Fitting a helical minibinder to a Gordonia DUF4406 protein

How can a small protein cover a patch of greasy side chains while satisfying the charges around it? That is the problem posed by this site on a DUF4406 domain-containing protein from Gordonia, where helices display leucine, isoleucine and tryptophan alongside arginines and a loop aspartate. All structures and binding effects here are computed predictions, not laboratory measurements.

Target sequence: MAAHRIYISGPMTGYPSFNFPAFEQAANMLRAIGYDVVSPHEFGEEGEGKSWADYLREDLIAMLDGCTAVATLTGWEESRGAQLEVHVASALEMRVERLEWWAAQPVFGSAV

Starting binder, 83 residues: DEEIERLKERIEFRLEILNALEDVIAELYEKAKEAKEEGSPRGKKLEAAAQILAALWVSAEAEFQEVEAELAEAERERRRRRN

This is the structural model for those sequences.
């Protein structure tokens, strides 16, 4: 049973601190369970002059090139970026589930 | 005039989306080529992702043309009112 590399998809713009605490909490939780995690809050590169489009590009590439699944955060349905991420991931038949669903899964034989 | 300015803002935003998708599509095709040269199965996934995004680009471009048509009509109406 191969471990997933999970991309965290959720709203950032318009939230206090770009919703960093929610992304950080989700990443910590999934990693503690045993998943590999890619989360845009950790990309950390401010890069002078980066536009919203540049960040969207980096996020999409990270998800599509590096990940096998998506965990969604509360509010993703109202985020243009997260909606696009989920749409593309779903069309590629990647597993897309809410954070809570992932947290409940029997990873590494959670029956141990 | 407020309507014209709002339409211009919508056009600018939609252009940003089109440019972002074009860049991602191009990068995905390059990564797919690299993955296929390495014998990696990721190449097919990346190519499929690029194709899905290309379809989204076509839809977004059609919507952009609709907004451009709205702006052109609004500008023609403005000229008529000023005459």
């Amino acid at each position: 049973m191969a471990a997933h590399r999970i991309y965290i998809s959720g709203p950032m713009t318009g939230y206090p601190s770009f919703n960093f605490p929610a992304f950080e909490q989700a990443a910590n939780m999934l990693r503690a369970i045993g998943y590999d995690v890619v989360s845009p809050h950790e990309f950390g590169e401010e890069g002078e002059g980066k536009s919203w489009a540049d960040y969207l590009r980096e996020d999409l590439i990270a998800m599509l090139d590096g990940c096998t699944a998506v965990a969604t955060l509360t509010g993703w349905e109202e985020s243009r970026g997260a909606q696009l991420e989920v749409h593309v991931a779903s069309a590629l038949e990647m597993r897309v589930e809410r954070l809570e669903w992932w947290a409940a899964q029997p990873v590494f034989g959670s029956a141990v | 005039d407020e309507e014209i300015e709002r339409l211009k803002e919508r056009i600018e935003f939609r252009l940003e989306i089109l440019n972002a998708l074009e860049d991602v599509i191009a990068e995905l095709y390059e990564k797919a080529k690299e993955a296929k040269e390495e014998g990696s199965p990721r190449g097919k996934k990346l190519e499929a992702a690029a194709q899905i995004l290309a379809a989204l680009w076509v839809s977004a471009e059609a919507e952009f043309q609709e907004v451009e048509a709205e702006l052109a009509e609004a500008e023609r109406e403005r000229r008529r009112r000023r005459n």

Each round makes substitutions in the current lead, which at first is this starting binder.

1. Q: Binder Arg42 and Leu46 meet target Asp65, Leu53 grazes target Leu64 and Val88, and Leu56 rests on target His87. With Arg42 to Tyr, Leu46 to Tyr, Leu53 to Ile and Leu56 to Arg, does the variant bind less well? A: Yes, less well, the model predicts. No reliable pose emerges; losing the Arg42 salt bridge may contribute.

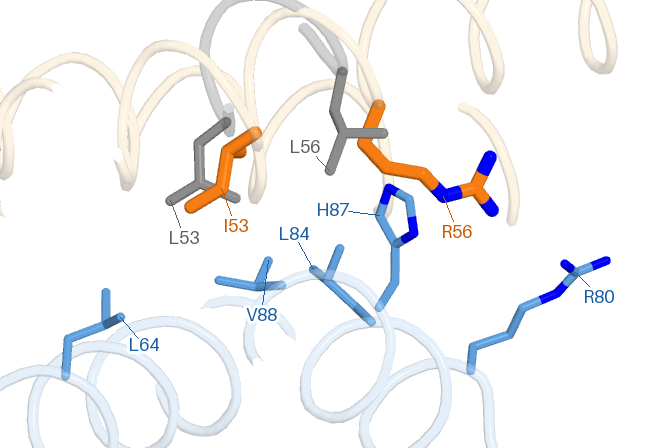
Leu56 to Arg and Leu53 to Ile (old side chains gray, new orange), with target Leu64, Arg80, Leu84, His87 and Val88 in blue. Only one of the repeated predictions is pictured each time, with dashes for its possible hydrogen bonds; the text follows the consensus of the predictions, so the two can differ.

2. Q: Binder Ala20 touches target Ala53, while Glu27 pairs with target Arg57 and leans on Ile61. What is your verdict on Ala20 to Leu with Glu27 to Trp: help, hindrance or neither? A: A predicted hindrance. Placement becomes uncertain, perhaps because bulk arrives as a charge pair disappears.

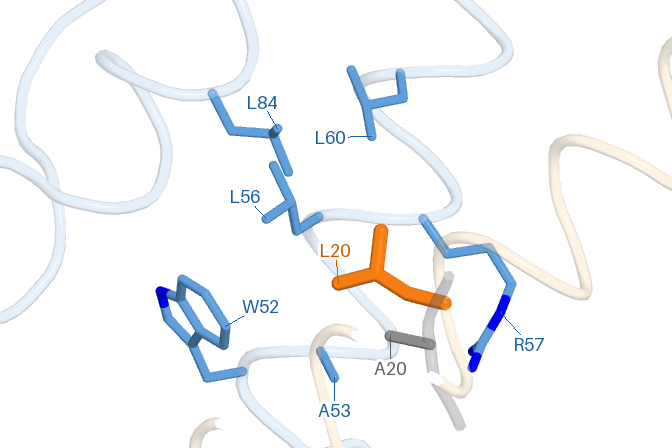
Ala20 to Leu, with target Ala53, Leu56 and Arg57.

3. Q: Binder Ile17, Glu27 and Leu28 contact target Trp52, Arg57 and Leu64 respectively, and Ala48 grazes target Leu92. Do Ile17 to Ala, Glu27 to Asp, Leu28 to Ala and Ala48 to Ile compromise recognition? A: Yes, predicted recognition is badly compromised. The new contacts are unclear, but trimming two large hydrophobic side chains probably removes useful packing.

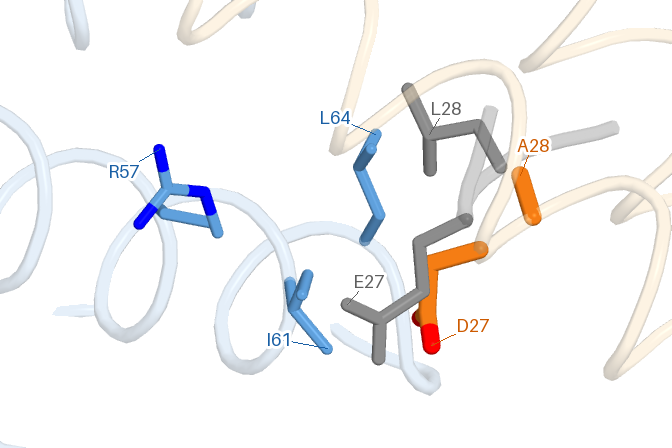
Glu27 to Asp and Leu28 to Ala, with target Arg57, Ile61 and Leu64.

4. Q: Binder Glu27, Leu46, Ala49 and Ile52 meet target Arg57, Asp65, Leu64 and Leu92 respectively. Do Glu27 to Trp, Leu46 to Trp, Ala49 to Val and Ile52 to Met undermine the current lead? A: Yes, they undermine its modelled binding. Val49 and Met52 reach target Leu92, but Trp46 makes little contact. Trp27 gives up a salt bridge and lies on target Ile61 and Asp65, possibly displacing binder Leu28 and Lys31, which both lose Ile61.

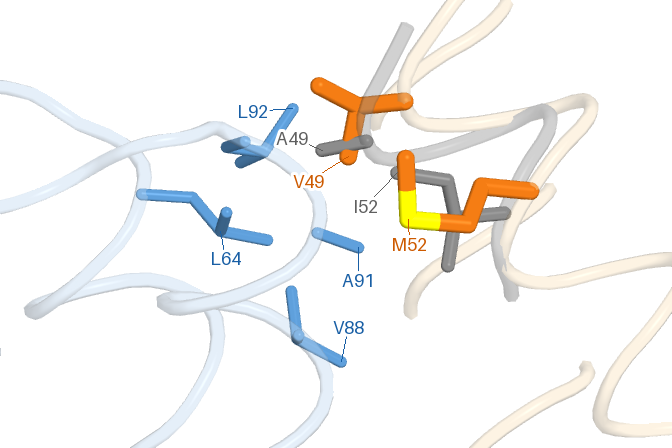
Ile52 to Met and Ala49 to Val, with target Leu64, Val88, Ala91 and Leu92.

5. Q: Binder Glu16 touches target Ala53, Lys31 pairs with target Asp65, and Ala49 and, faintly, Leu53 meet target Leu64. Tighter or looser after Glu16 to Gln, Lys31 to Ala, Ala49 to Gln and Leu53 to Phe? A: Much looser, by prediction. Without a dependable pose, crowding and a lost salt bridge are only suspects.

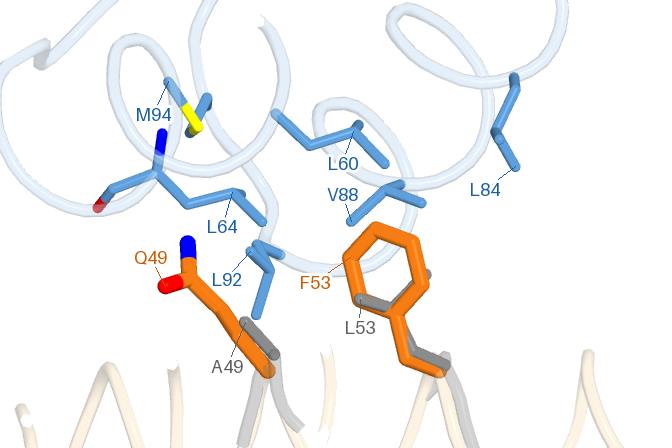
Leu53 to Phe and Ala49 to Gln, overlaid on the earlier pose, with target Leu64, Val88 and Leu92.

6. Q: Binder Glu27 and Lys31 pair with target Arg57 and Asp65, while Ala48 and Ile52 face target Leu92. Is affinity lost with Glu27 to Arg, Lys31 to Gln, Ala48 to Pro and Ile52 to Thr? A: Yes, expected affinity falls sharply. No clear arrangement results. Arg27 may repel target Arg57, and proline tends to break helices.

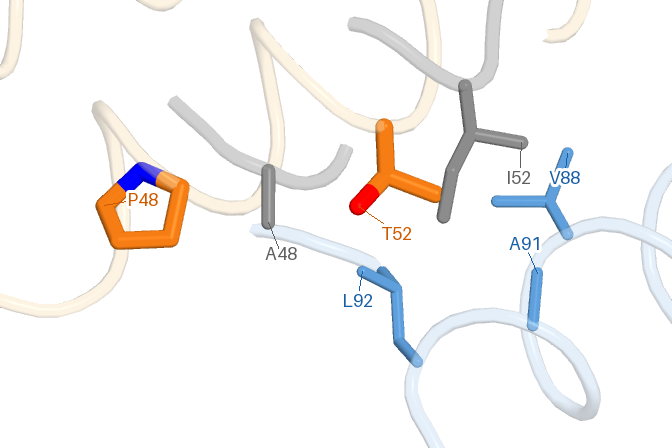
Ile52 to Thr and Ala48 to Pro, with target Val88, Ala91 and Leu92.

7. Q: Binder Ala20 sits against target Ala53, and Leu28 against target Ile61 and Leu64. Does a variant with Ala20 to Phe and Leu28 to Phe bind less well? A: Yes, less well in the model. Its placement is doubtful; the rings may be too large for this helix face.

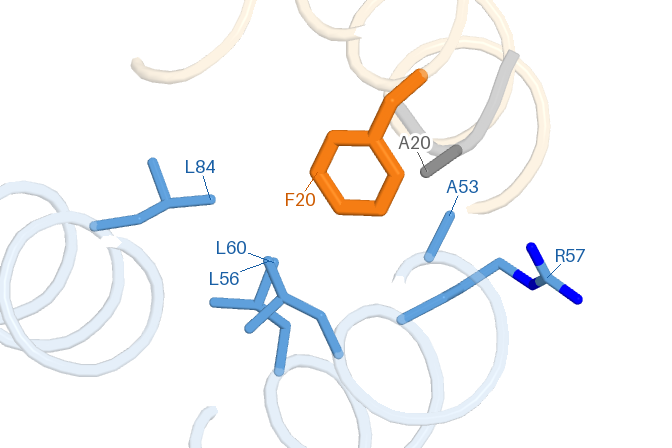
Ala20 to Phe, with target Ala53, Leu56, Arg57 and Leu60.

8. Q: Binder Ala20, Ala49 and Leu56 touch target Ala53, Leu64 and His87 respectively; Glu68 has no regular partner. Are Ala20 to Val, Ala49 to Gly, Leu56 to Ile and Glu68 to Lys a help, a hindrance or neither? A: A predicted help, and all four enter the current lead. Val20 adds target Leu56 and Arg57, and Ile56 adds target Leu84. Gly49 only brushes target Leu92, and Lys68 stays unengaged. The added packing is a plausible cause, though no substitution is isolated.

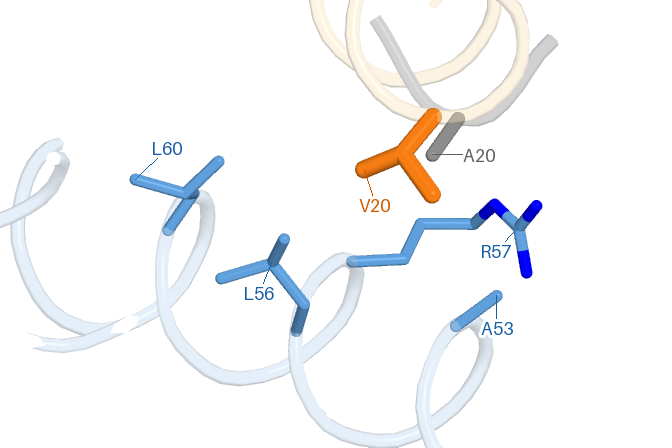
Ala20 to Val, with target Ala53, Leu56, Arg57 and Leu60.

9. Q: Binder Ile17 lies against target Trp52. Does Ile17 to Leu compromise recognition? A: No, computed recognition improves, and Leu17 is carried forward. It touches the same tryptophan, so the contacts do not explain the gain. Branching farther from the backbone may suit the ring, or the helix, better.

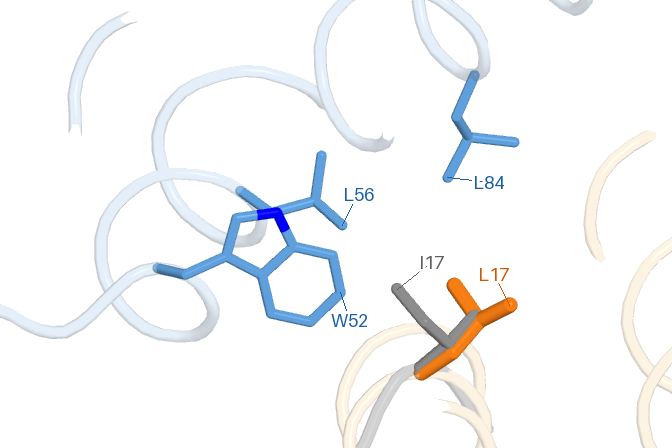
Ile17 to Leu, with target Trp52, Leu56 and Leu84.

10. Q: Binder Glu16 now touches target Trp52, Lys45 the target Cys67 backbone, Leu46 target Asp65, and Ile56 target Leu84 and His87. Do Glu16 to Asp, Lys45 to Tyr, Leu46 to Tyr and Ile56 to Phe undermine the current lead? A: Yes, severely, in the prediction. Tyr46 hydrogen-bonds to target Asp65, but Asp16 barely reaches the surface, Tyr45 forfeits the backbone bond, and Phe56 loses target His87. The losses apparently outweigh the gain.

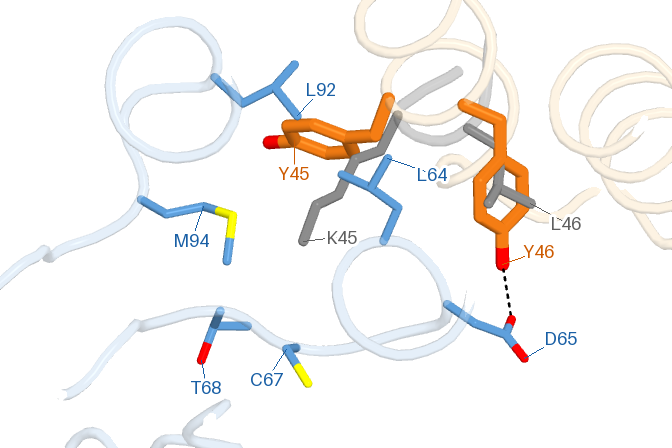
Lys45 to Tyr and Leu46 to Tyr, with target Asp65, Cys67 and Leu92.

11. Q: Binder Ile52 covers target Val88, Ala91 and Leu92. Tighter or looser after Ile52 to Glu? A: Neither, really, as modelled, so Ile52 stays. Glu52 keeps target Val88 and Ala91, and binder Leu53 settles onto target Leu64. Glutamate's methylene groups may supply packing while its charge remains in water.

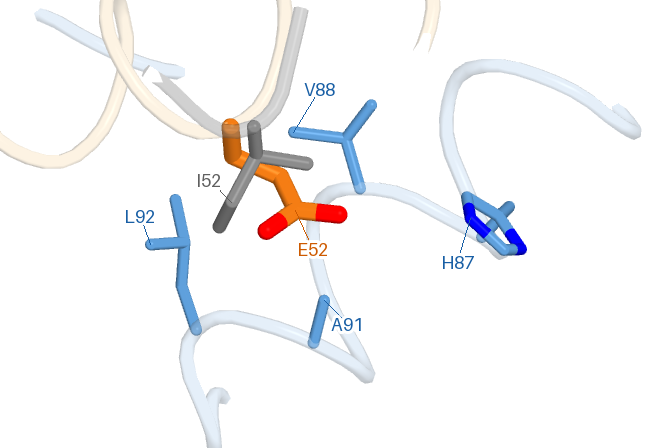
Ile52 to Glu, with target His87, Val88, Ala91 and Leu92.

12. Q: Binder Leu28 rests on target Leu64, and Lys45 bonds to the target Cys67 backbone. Is affinity lost with Leu28 to Asp and Lys45 to Leu? A: Yes, much predicted affinity is lost. No trustworthy pose remains, plausibly because burying a carboxylate against leucine is costly.

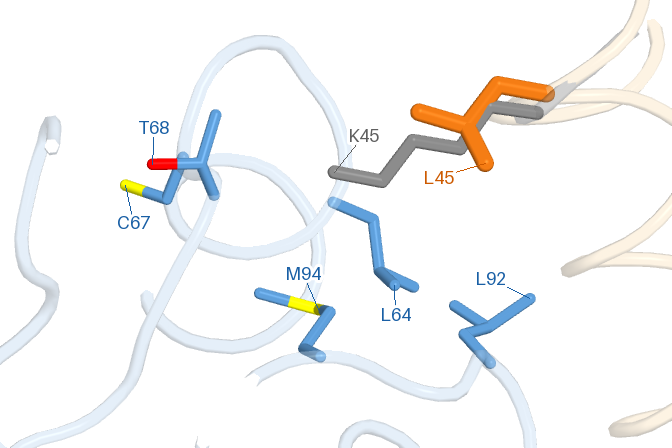
Lys45 to Leu, overlaid on the earlier pose, with target Leu64, Cys67 and Leu92.

13. Q: Binder Arg42 forms a salt bridge with target Asp65, which Leu46 also touches. With Arg42 to His and Leu46 to Tyr, does the variant bind less well? A: Yes, less well by prediction. Tyr46 hydrogen-bonds to the aspartate, but His42 disengages and binder Lys31 loses its bridge too. A neutral donor seems a poor replacement for positive charges.

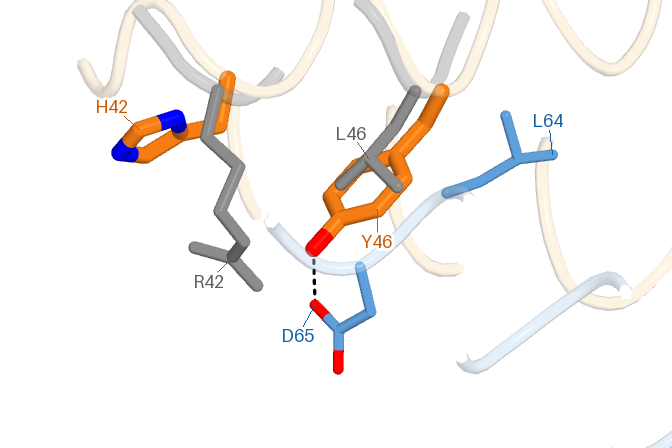
Leu46 to Tyr and Arg42 to His, with target Leu64 and Asp65.

14. Q: Binder Val20 nestles among target Ala53, Leu56 and Arg57, and Ile52 among target Val88, Ala91 and Leu92. Your verdict on Val20 to Tyr with Ile52 to Val? A: A large predicted hindrance. The pose is unresolved, as in both earlier variants with a large residue at binder position 20, suggesting limited room there.

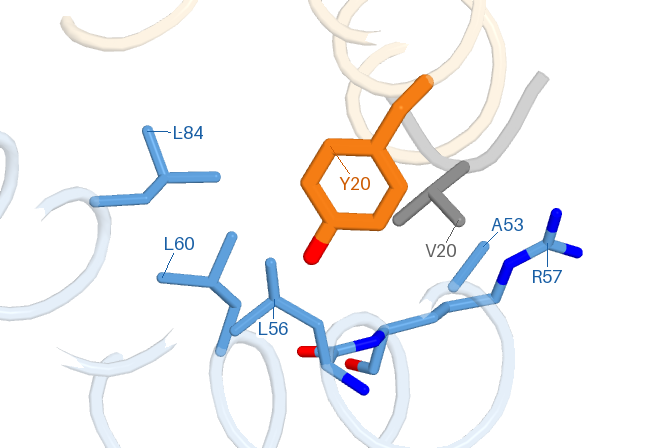
Val20 to Tyr, with target Ala53, Leu56, Arg57 and Leu60.

15. Q: Binder Glu16 leans on target Trp52, and Lys45 bonds to target Cys67. Do Glu16 to Asp and Lys45 to Leu compromise recognition? A: No, modelled recognition is essentially unaffected, and the current lead stays. Asp16 keeps the tryptophan, while Leu45 makes no lasting contact. The backbone bond looks dispensable, which points to Asp28 as the trouble in round 12.

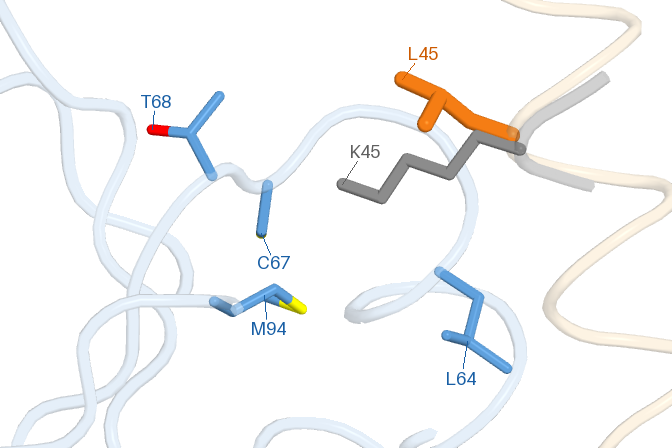
Lys45 to Leu, with target Leu64, Cys67, Thr68 and Met94.

16. Q: Binder Glu16, Val20 and Leu28 meet target Trp52, Leu56 and Leu64 respectively, and Ala48 grazes target Leu92. Do Glu16 to Gln, Val20 to Ala, Leu28 to Ile and Ala48 to Leu undermine the current lead? A: Yes, they undermine its computed binding. Ile28 adds target Ile61 and Leu48 presses on target Leu92. That apparently cannot offset Gln16 leaving target Trp52 and Ala20 retaining only target Ala53.

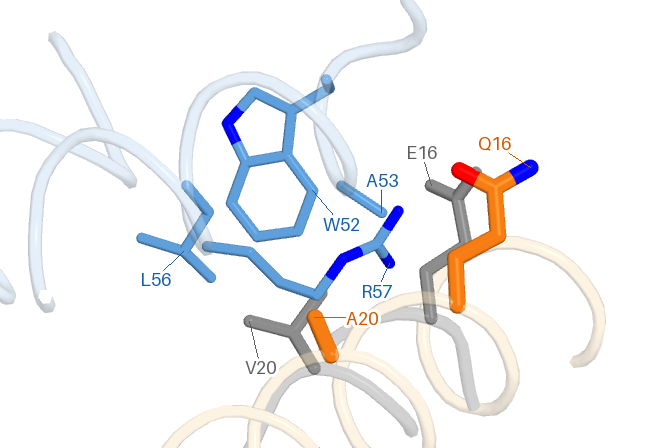
Val20 to Ala and Glu16 to Gln, with target Trp52, Ala53, Leu56 and Arg57.

17. Q: Binder Asn19, Ala48 and Leu53 skim target Arg57, Leu92 and Val88 respectively, and Lys45 bonds to target Cys67. Tighter or looser after Asn19 to Trp, Lys45 to Arg, Ala48 to Val and Leu53 to Lys? A: Far looser, the model expects. Contacts cannot be assigned, but Lys53 may force a charge into nonpolar surroundings.

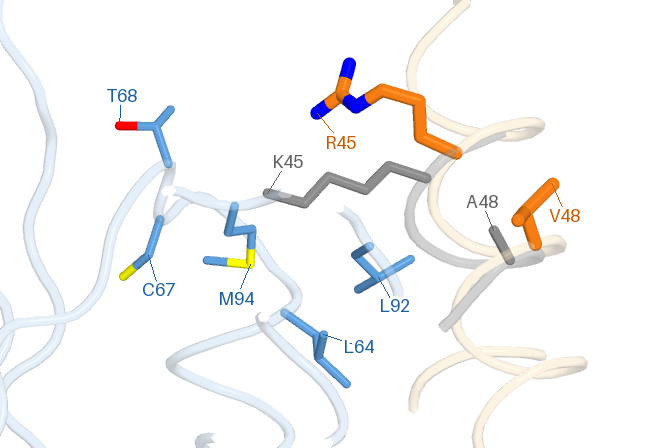
Lys45 to Arg and Ala48 to Val, overlaid on the earlier pose, with target Leu64, Cys67 and Leu92.

18. Q: Binder Arg10 has no consistent target partner, and Lys45 bonds to the target Cys67 backbone. Is affinity lost with Arg10 to Asp and Lys45 to Gln? A: No, the variant gains predicted affinity and becomes the current lead. Gln45 hydrogen-bonds to the backbones of target Leu64 and Cys67, and binder Leu28 regains target Ile61. An amide both donates and accepts, which may suit exposed backbone, although Asp10 could contribute without touching.

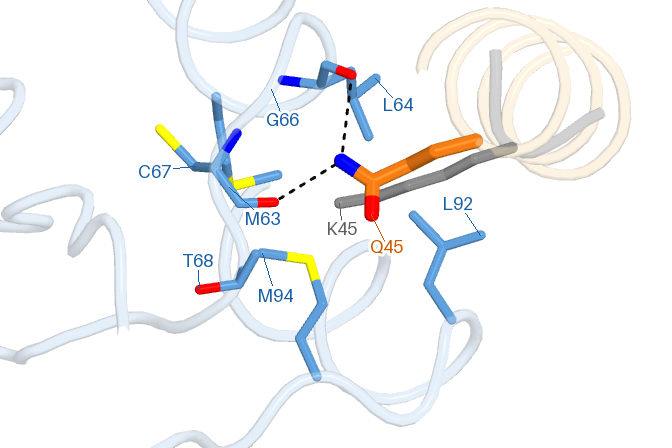
Lys45 to Gln, with target Met63, Leu64, Gly66 and Cys67.

19. Q: Binder Phe13 touches target Trp52 and Arg80, Val20 spans target Ala53, Leu56 and Arg57, and Ala48 and Ile52 face target Leu92. With Phe13 to Tyr, Val20 to Asn, Ala48 to Val and Ile52 to Val, does the variant bind less well? A: Yes, far less well in the model. Tyr13 keeps its partners and Val48 meets target Leu92, but Asn20 holds only target Ala53, Val52 loses target Val88 and Ala91, and binder Lys31 loses its salt bridge. Thinner packing on both helices is a likely cause.

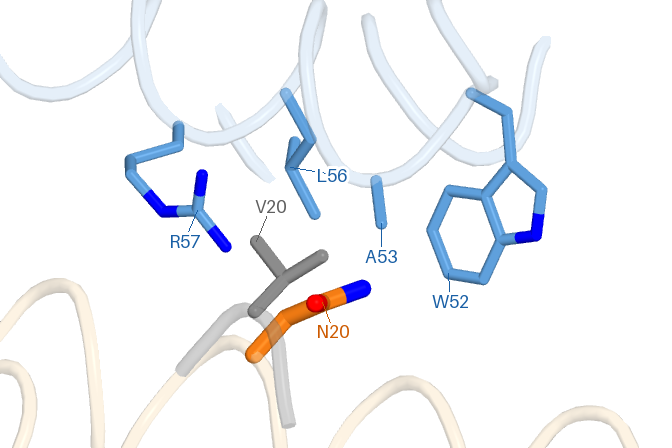
Val20 to Asn, with target Trp52, Ala53, Leu56 and Arg57.

The best design comes from round 18 and is predicted to bind far better than the start. It carries Arg10 to Asp, Ile17 to Leu, Ala20 to Val, Lys45 to Gln, Ala49 to Gly, Leu56 to Ile and Glu68 to Lys.

Final sequence: DEEIERLKEDIEFRLELLNVLEDVIAELYEKAKEAKEEGSPRGKQLEAGAQILAAIWVSAEAEFQEVKAELAEAERERRRRRN

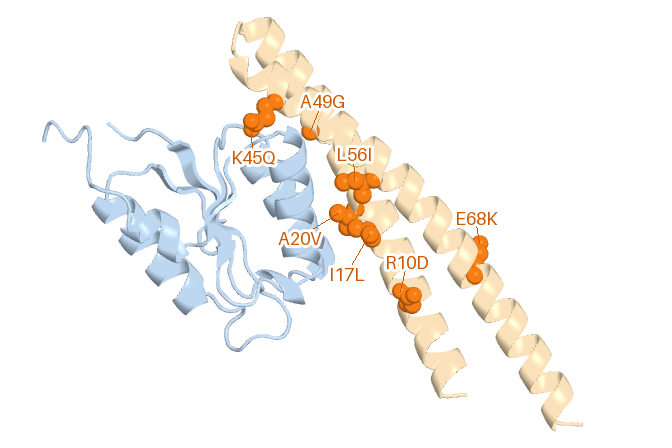
The final complex, target pale blue and binder pale orange, with side chains changed from the start as orange spheres.

What does this target want? On the binder's first helix, the predictions favor a hydrophobic stripe: Phe13 and Leu17 on target Trp52, compact Val20 against target Ala53, Leu56 and Arg57, and Val24 and Leu28 along target Leu60, Ile61 and Leu64. On the second helix, Ile52, Leu53 and Ile56 cover the target surface from Leu84 to Leu92, although position 52 also tolerates glutamate.

Around that core they favor complementary polar groups: binder Asp23 for target Arg57, binder Lys31 and Arg42 for target Asp65, and binder Gln45 for exposed target backbone. They argue against bulk at binder position 20, aromatics at 46, charge or lost packing at 28, and removing the positive charges beside target Asp65. Those warnings are inferences, since each rests on substitutions made in combination.